Designing a nanobody against cutinase CUT2

A lone arginine stands out at this site on cutinase CUT2 from Sordariomycetes: it is the only charged side chain in a patch of leucines, isoleucines, threonines and an asparagine. The binder is a nanobody, numbered sequentially along its chain rather than by an antibody scheme. All structures and outcomes here are computed, not measured.

Target sequence: MQFSLSIATAILAATASAMPVLETRQTVGTTANEFTSGGCKDVVLLYARGTTQAGNMGQEPGPELGNALKARLGAARVAVQGVAYSASLLGNLNPGGAPANEATSFRTLIGQVASQCPNARIVVSGYSQGAALVHRAVEGATAAVRARIAAGVTFGDTQKQQDGGRIPGLDASKTLIICNTGDRVCEGTLIITAAHSGYGARAGEAVDFIAARV

Starting nanobody: QVQLVESGGGLVQPGGSLRLSCVASGFSSEVFVLAAMGWFRQAPGKEREGLSRIPILSDDGTSYSDSVKGRFTISRDNAKNTVYLQMNSLKPEDTAVYYCARGDVLSLSPSEYDYWGQGTQVTVSS

Predicted starting complex, target first:
Amino acid sequence: MQFSLSIATAILAATASAMPVLETRQTVGTTANEFTSGGCKDVVLLYARGTTQAGNMGQEPGPELGNALKARLGAARVAVQGVAYSASLLGNLNPGGAPANEATSFRTLIGQVASQCPNARIVVSGYSQGAALVHRAVEGATAAVRARIAAGVTFGDTQKQQDGGRIPGLDASKTLIICNTGDRVCEGTLIITAAHSGYGARAGEAVDFIAARV
Amino acid sequence: QVQLVESGGGLVQPGGSLRLSCVASGFSSEVFVLAAMGWFRQAPGKEREGLSRIPILSDDGTSYSDSVKGRFTISRDNAKNTVYLQMNSLKPEDTAVYYCARGDVLSLSPSEYDYWGQGTQVTVSS
Repeated sequence: MQFSLSIATAILAATASAMPVLETRQTVGTTANEFTSGGCKDVVLLYARGTTQAGNMGQEPGPELGNALKARLGAARVAVQGVAYSASLLGNLNPGGAPANEATSFRTLIGQVASQCPNARIVVSGYSQGAALVHRAVEGATAAVRARIAAGVTFGDTQKQQDGGRIPGLDASKTLIICNTGDRVCEGTLIITAAHSGYGARAGEAVDFIAARV
Repeated sequence: QVQLVESGGGLVQPGGSLRLSCVASGFSSEVFVLAAMGWFRQAPGKEREGLSRIPILSDDGTSYSDSVKGRFTISRDNAKNTVYLQMNSLKPEDTAVYYCARGDVLSLSPSEYDYWGQGTQVTVSS
């Protein structure tokens, strides 16, 4: 009876208390479309998965981050949205570590959240190639859209070295780049080491950073 | 020491099937994002020909030469450090020494591969 008859209509409670929304705790898996299907929440997490990972959230650390953020802030306050992009092997070889057209699509999504949800705190995040996608999306955004980003958090960031430990266009106080010791992608290479995995264990650190800024 | 060892060759009738295996050993667990395994063959008097390749870190990016597409299938079992070539509908023209190879580029060109096995003979004859 897991997903059975409970077609979870996680709707902003537009109705008075006369009809409480059935709030099931949604576990974030490899696919999450909580903004595109459910609209605005207090915090909208836009997450880009790593190369060849499943769905739009991947296996790790996307689900761990989304679930930890909901646990910390309350599931009713958080919309988790995976970024639709190819995450192809060859995508890593583009200038900036991710394809320009897919960075533009992500940038458009950020703008859509900012426009549709004027009271939302927007968090951008990504792992591996997805981190490079965050760099490119934010770098190309207008100052007005950038100002709407409350925090940017990356994991195993393939552009950390190239962009000087920053997400270009995002204030340093809003930026957290998480790199395991020994993860050589954070040193400007595309050599995949054992340290490039296991970032789910860093989700708590990411959530602490995000919670302080939302 | 790095090593690639092919097995599974032999004599087979036209229309038959064989499955080749390539066991890799001694390679670093640190892998370039585009690292690939490939299958190649060389018939007497001919140049070495690329047949198929597969990325080490993903099943996406598998490719086949036109001469084997639809008949041959490459697959991988990373837990066993093994790459396979399933060869179906074999023809006399498939007679060759078959090699597996490893390189840091997704290519069917032999010149792009750095490490080679010693080869296994496949003979298709009635």

In the starting model, the binder's CDR1 runs along a target loop. Binder E30 forms a salt bridge with the arginine, target R184, while V31 and V33 make backbone-to-backbone hydrogen bonds with target I192 and L190, respectively. Binder L34, CDR2 and CDR3 reach a helical stretch that carries target L89, L90 and L93. Each variant is made from the baseline, the best design so far, and compared with it.

Variant 1. What does F32I do in the binder's CDR1? Result: It is strongly disfavored by the calculation. F32 rests against target L190 and I191, whereas isoleucine only grazes them. Both side chains are hydrophobic, so the likely difference is reach and shape: the shorter, branched one cannot cover what the ring does. The starting design remains the baseline.

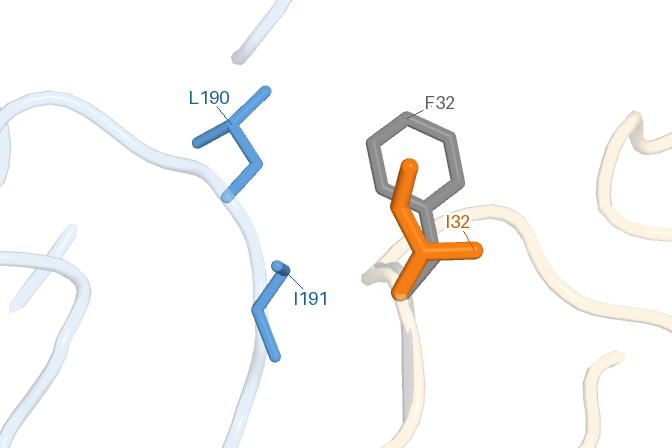
F32I beside target L190 and I191, with the old side chain in gray, the new one in orange and target residues in blue. These views use one predicted model apiece and draw its polar contacts as dashes; some don't hold up in repeat predictions, and the text doesn't count them.

Variant 2. How does L57F, in CDR2, fare? Result: It is predicted to weaken binding and is dropped. Phenylalanine meets target I192 just as leucine does, gaining no partner, while neighboring binder S58 loses its contact with target T52. The larger ring may nudge CDR2 out of place.

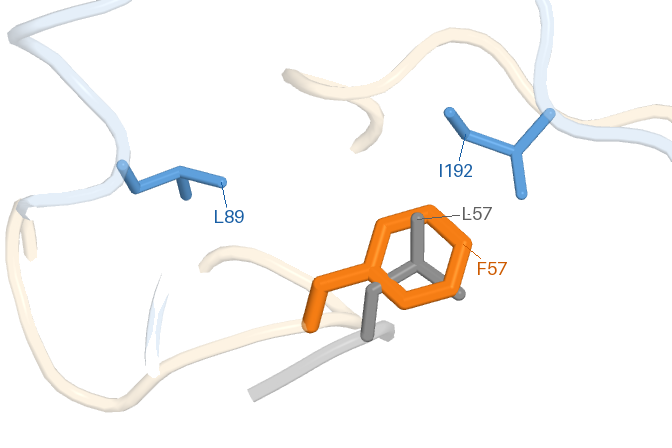
L57F with target L89 and I192.

Variant 3. What follows from S29P/L34F, both in CDR1? Result: The pair is inferior by the score and is not kept. Position 29 only brushes target I192 as either serine or proline, and F34 retains the leucine's contacts with target L89 and L93. The losses lie elsewhere, as binder F32 leaves target I191 and binder S58 leaves target L89. Either edit could be responsible.

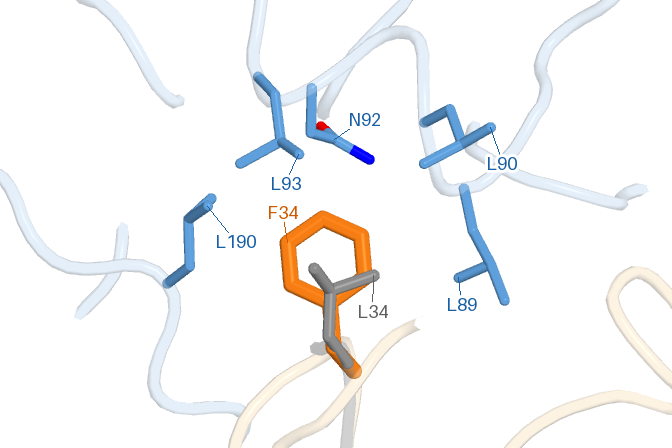
L34F with target L89, L90, N92, L93 and L190.

Variant 4. What about F32S, a small polar residue in place of the ring? Result: This variant is less likely to bind, by the model, so F32 stays. Serine merely skims target L190, I191 and I192, and binder L34 loses target L89. Lost hydrophobic coverage again seems the cause, though the contacts do not explain why serine costs less than isoleucine.

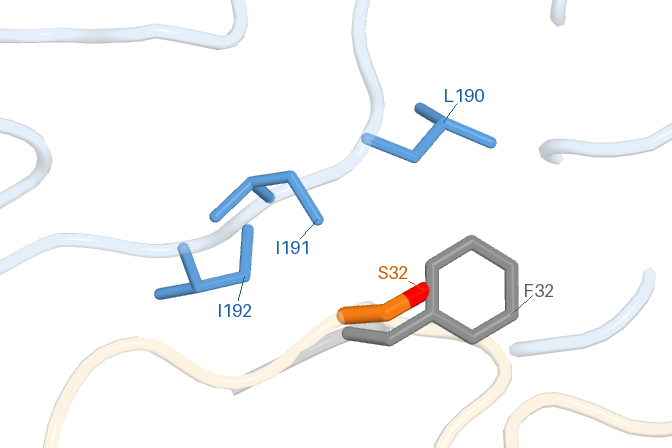
F32S with target L190, I191 and I192.

Variant 5. How does the interface respond to L57W? Result: The calculation heavily disfavors it, and L57 stays. Tryptophan keeps target I192 and also reaches T51 and L89, but binder F32, L34 and P55 lose target I191, L93 and L89, respectively. The bulky ring appears to win its own contacts at the expense of the surrounding fit.

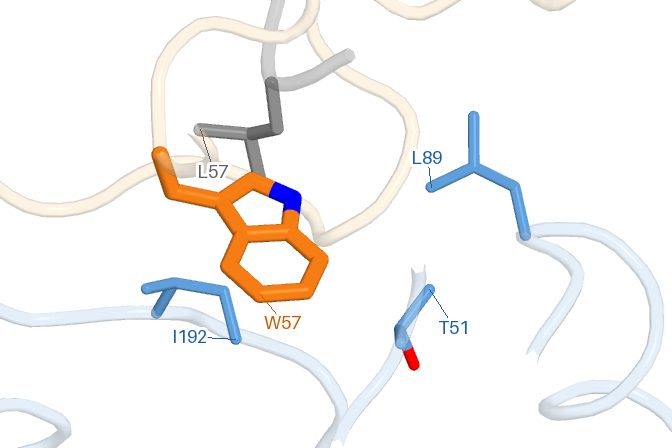
L57W with target T51, L89 and I192.

Variant 6. What is the effect of S58L, next along CDR2? Result: It is predicted to weaken binding greatly and is discarded. Serine sits against target T52 and L89, but with leucine the model cannot place the binder reliably. No new contacts are available to explain the result, although extra hydrophobicity alone is evidently not enough here.

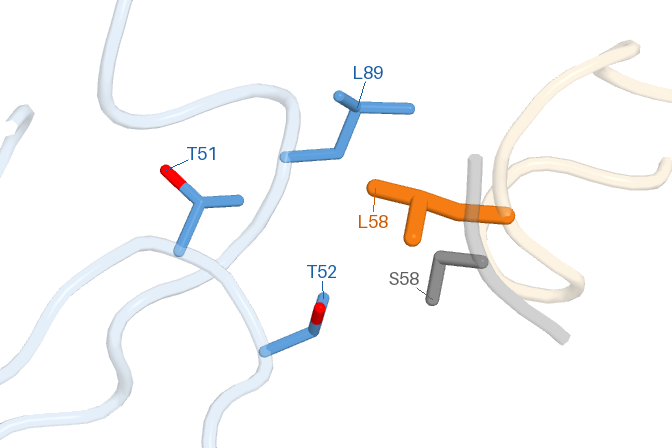
S58L with target T51, T52 and L89.

Variant 7. What happens with L34Q in CDR1? Result: By the model, the variant is far less likely to bind, and the baseline stands. L34 lies against target L89 and L93, while the glutamine variant has no dependable pose. A polar amide would plausibly give up water beside these leucines without finding a side-chain partner for hydrogen bonding.

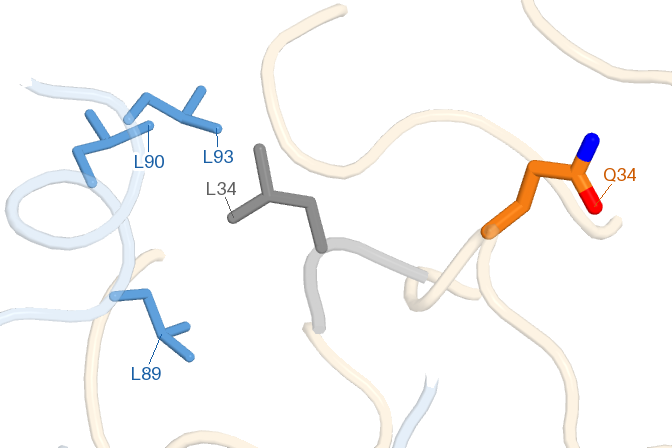
L34Q laid onto the earlier design's pose, with target L89, L90 and L93.

Variant 8. And L34W at the same position? Result: It is disfavored by the calculation, so L34 is retained. Tryptophan keeps target L93 but trades L89 for L190. Binder L106 picks up target L93, while binder F32 loses target L190 and binder S58 loses target L89. The large ring seems to displace useful contacts as it makes room for itself.

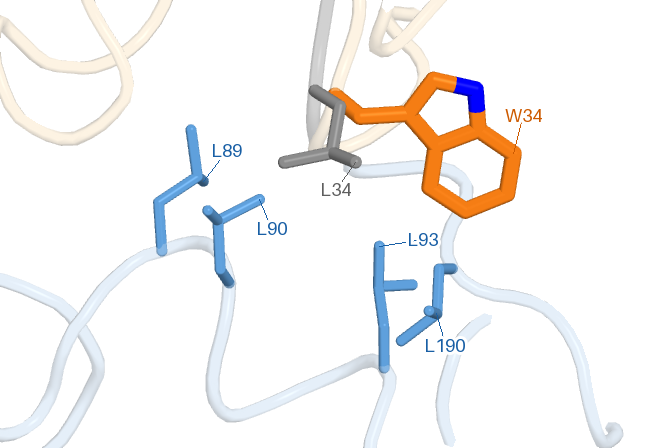
L34W with target L89, L90, L93 and L190.

Variant 9. How does the CDR1 pair E30H/V33W compare? Result: It is far inferior by the score and is set aside. In the baseline, E30 pairs with target R184 and touches T193, and V33 lies against target L190 and I192. The variant cannot be positioned with confidence. Mostly neutral histidine would probably forfeit the salt bridge and tryptophan may crowd its neighbors, but the two effects cannot be separated.

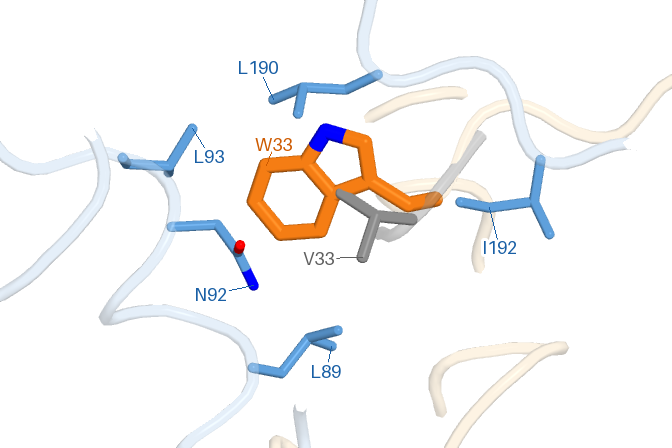
V33W with target L89, N92, L93, L190 and I192.

Variant 10. What comes of S29D/S58Y, spanning CDR1 and CDR2? Result: The pair is predicted to strengthen binding and becomes the baseline. D29, like the serine before it, hardly meets target I192. Y58 keeps target T52 and L89 and adds T51. The pose shifts, with binder L106 gaining target L89 and binder F32 losing target I191. The broad tyrosine ring offers a plausible explanation, but neither edit is tested alone, so the credit belongs to the pair.

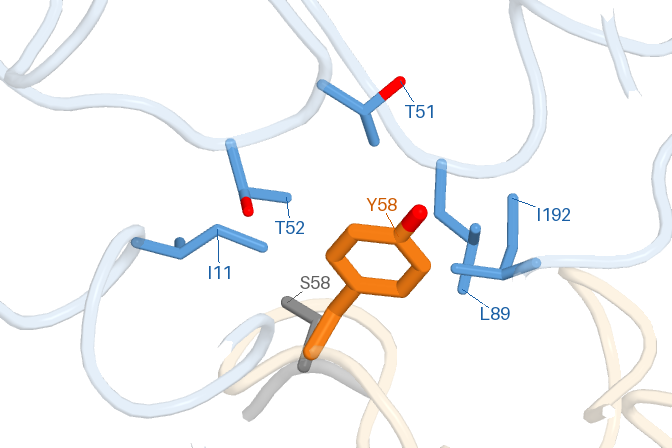
S58Y with the old binder laid onto the new pose, showing target T51, T52, L89 and I192.

Variant 11. What does V33Y do in the middle of CDR1? Result: It is favored by the calculation and joins S29D/S58Y in the baseline. Tyrosine preserves valine's backbone hydrogen bond with target L190 and its contacts with L190 and I192. It also reaches target L89, N92 and L93 and hydrogen-bonds to the backbone of L89. The gain probably comes from one residue linking the target's loop and helix. The binder shifts again: its P55 and L106 draw back from target L89, and in this baseline its L34 rests on target L90.

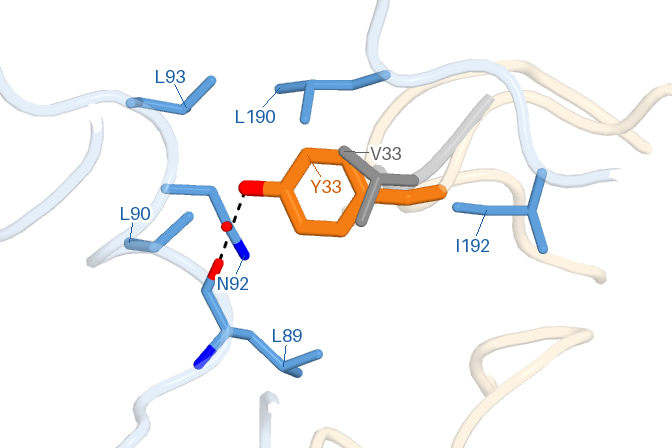
V33Y with target L89, L90, N92, L93, L190 and I192.

Variant 12. How does L57F behave on this baseline? Result: The variant is much less likely to bind, by the model, and is rejected. Position 57 again contacts only target I192 with either side chain, while target L90 passes from binder L34 to binder L106. Every aromatic replacement at 57 disturbs contacts elsewhere, which suggests limited room, although these small changes do not explain the size of the loss.

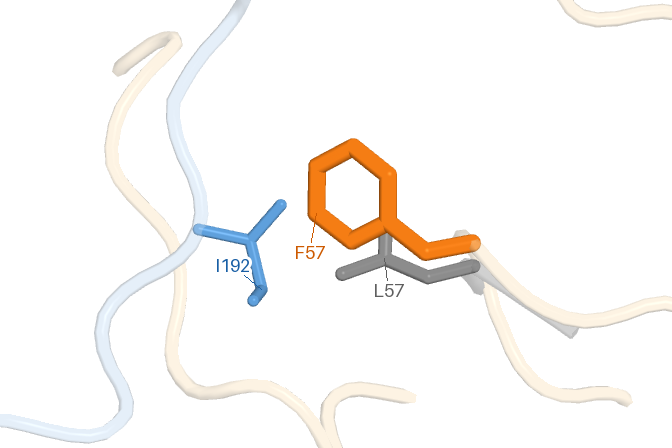
L57F with target I192.

Variant 13. What if Y33W exchanges one aromatic residue for another? Result: Binding is predicted to weaken sharply, so Y33 stays. Tryptophan touches the same target residues and keeps the backbone bond with L190, but the hydrogen bond to target L89 disappears. Binder F32 also loses target L190, and L106 replaces L34 against target L90. Tyrosine's hydroxyl and narrower ring may both matter.

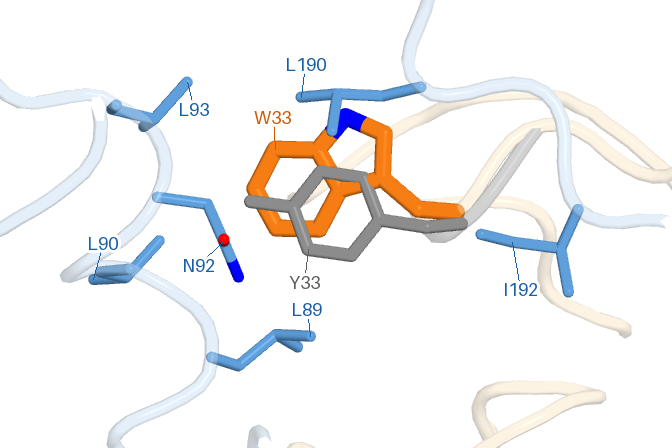
Y33W with target L89, L90, N92, L93, L190 and I192.

Variant 14. What happens when D29L/E30L replaces two CDR1 acids with leucines? Result: The calculation strongly disfavors the pair, and both acids remain. D29 has only glancing contact with target I192 and T193, whereas E30 holds the salt bridge to target R184. The variant yields no trustworthy pose. Leucine cannot pair with arginine, which is a likely cause, though the edit at 29 may contribute.

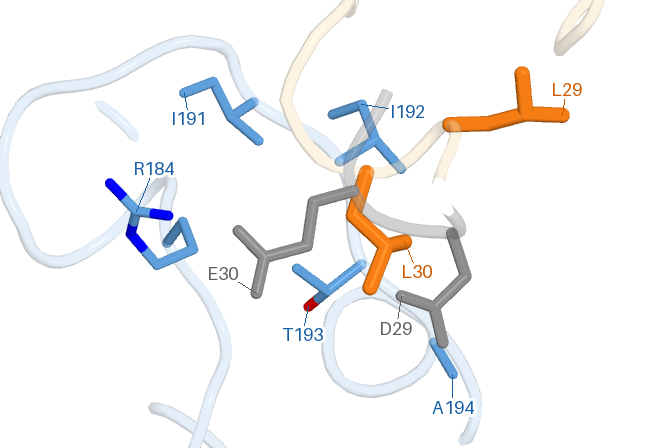
D29L/E30L laid onto the earlier design's pose, with target R184, I191, I192, T193 and A194.

Variant 15. How does Y33L/Y58S, which restores the original serine at 58, perform? Result: By the score it is far inferior, and the baseline is unchanged. Y33 spans the target's helix and loop, and Y58 covers target T51, T52 and L89. Without them the model finds no convincing placement. Smaller side chains would presumably leave much of that surface bare, but each edit's share is unknown.

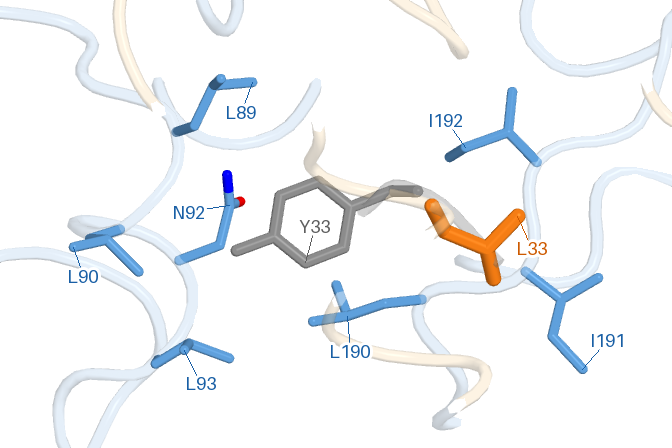
Y33L with target L89, L90, N92, L93, L190, I191 and I192.

Variant 16. What does Y58M do on its own? Result: It is predicted to weaken binding and is not adopted. Methionine holds on to target L89 but gives up T51 and T52. A flexible, nonpolar chain seems a poorer match for these partly polar threonines than a flat ring with a hydroxyl.

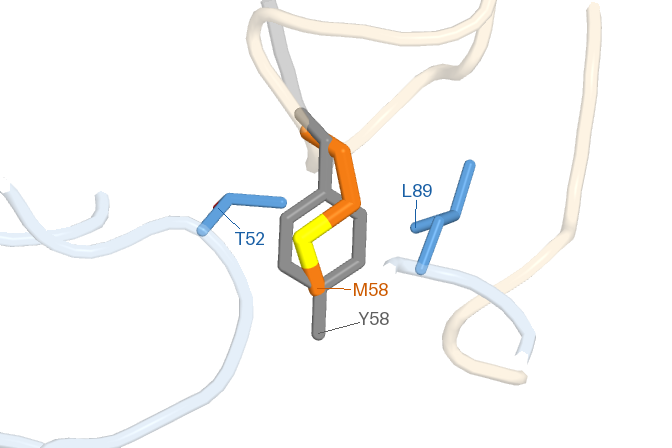
Y58M with the old binder laid onto the new pose, showing target T52 and L89.

Variant 17. What is the outcome of L34Y/L106I, in CDR1 and CDR3? Result: The pair makes the nanobody far less likely to bind, by the model, and is not kept. Y34 exchanges leucine's contact with target L90 for L89, L93 and L190, and hydrogen-bonds to the L89 backbone. Binder Y33 loses its own bond to that backbone and its contact with target L93, bonding to target T51 instead. Binder E30 gains target I191, and position 106 stays at the fringe. The tyrosines at 33 and 34 may compete for one spot, though L106I cannot be ruled out as a cause.

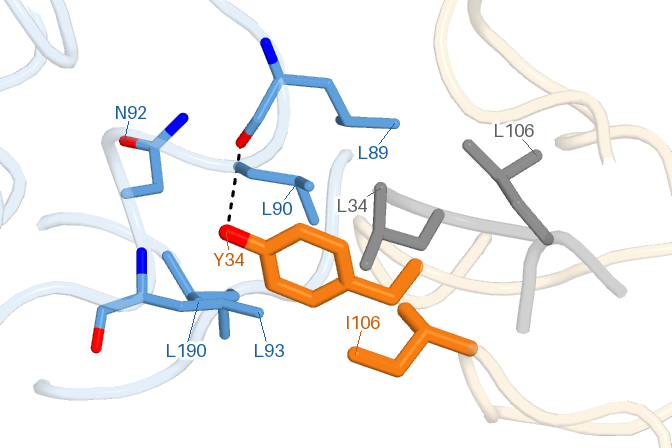
L34Y/L106I with target L89, L90, N92, L93 and L190.

The best design overall is variant 11, carrying S29D/V33Y/S58Y. It is far superior to the start by the score, and its interface is predicted with confidence.

Final nanobody: QVQLVESGGGLVQPGGSLRLSCVASGFSDEVFYLAAMGWFRQAPGKEREGLSRIPILYDDGTSYSDSVKGRFTISRDNAKNTVYLQMNSLKPEDTAVYYCARGDVLSLSPSEYDYWGQGTQVTVSS

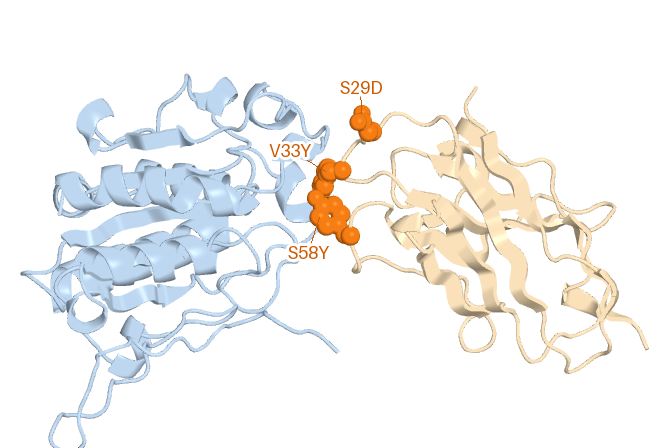
The whole final complex, with the target in pale blue, the binder in pale orange and the side chains that differ from the start as orange spheres.

What does this target want from a binder? The predictions favor a CDR1 that lies along the target loop, with the backbones of binder positions 31 and 33 bonded to target I192 and L190. They favor tyrosine at 33, which reaches across to the helix and hydrogen-bonds to the backbone of target L89, and tyrosine at 58, which covers target T51, T52 and L89. Binder D60 also touches target T52 in the final model, but is untested. Glutamate at 30 complements target R184, although it is only ever replaced alongside another edit. Aspartate at 29 is carried forward without separate evidence of its value.

Around these, the calculation prefers hydrophobic side chains of particular sizes: phenylalanine at 32 against target L190, leucine at 34 against the helical leucines, and leucine at 57 against target I192. It argues against smaller residues at 32, tryptophan at 33, polar or bulkier residues at 34, aromatic rings at 57, and leucine or methionine at 58. Added bulk is favored where it extends the interface while preserving the hydrogen bonds already there, and new contacts alone do not guarantee a better prediction.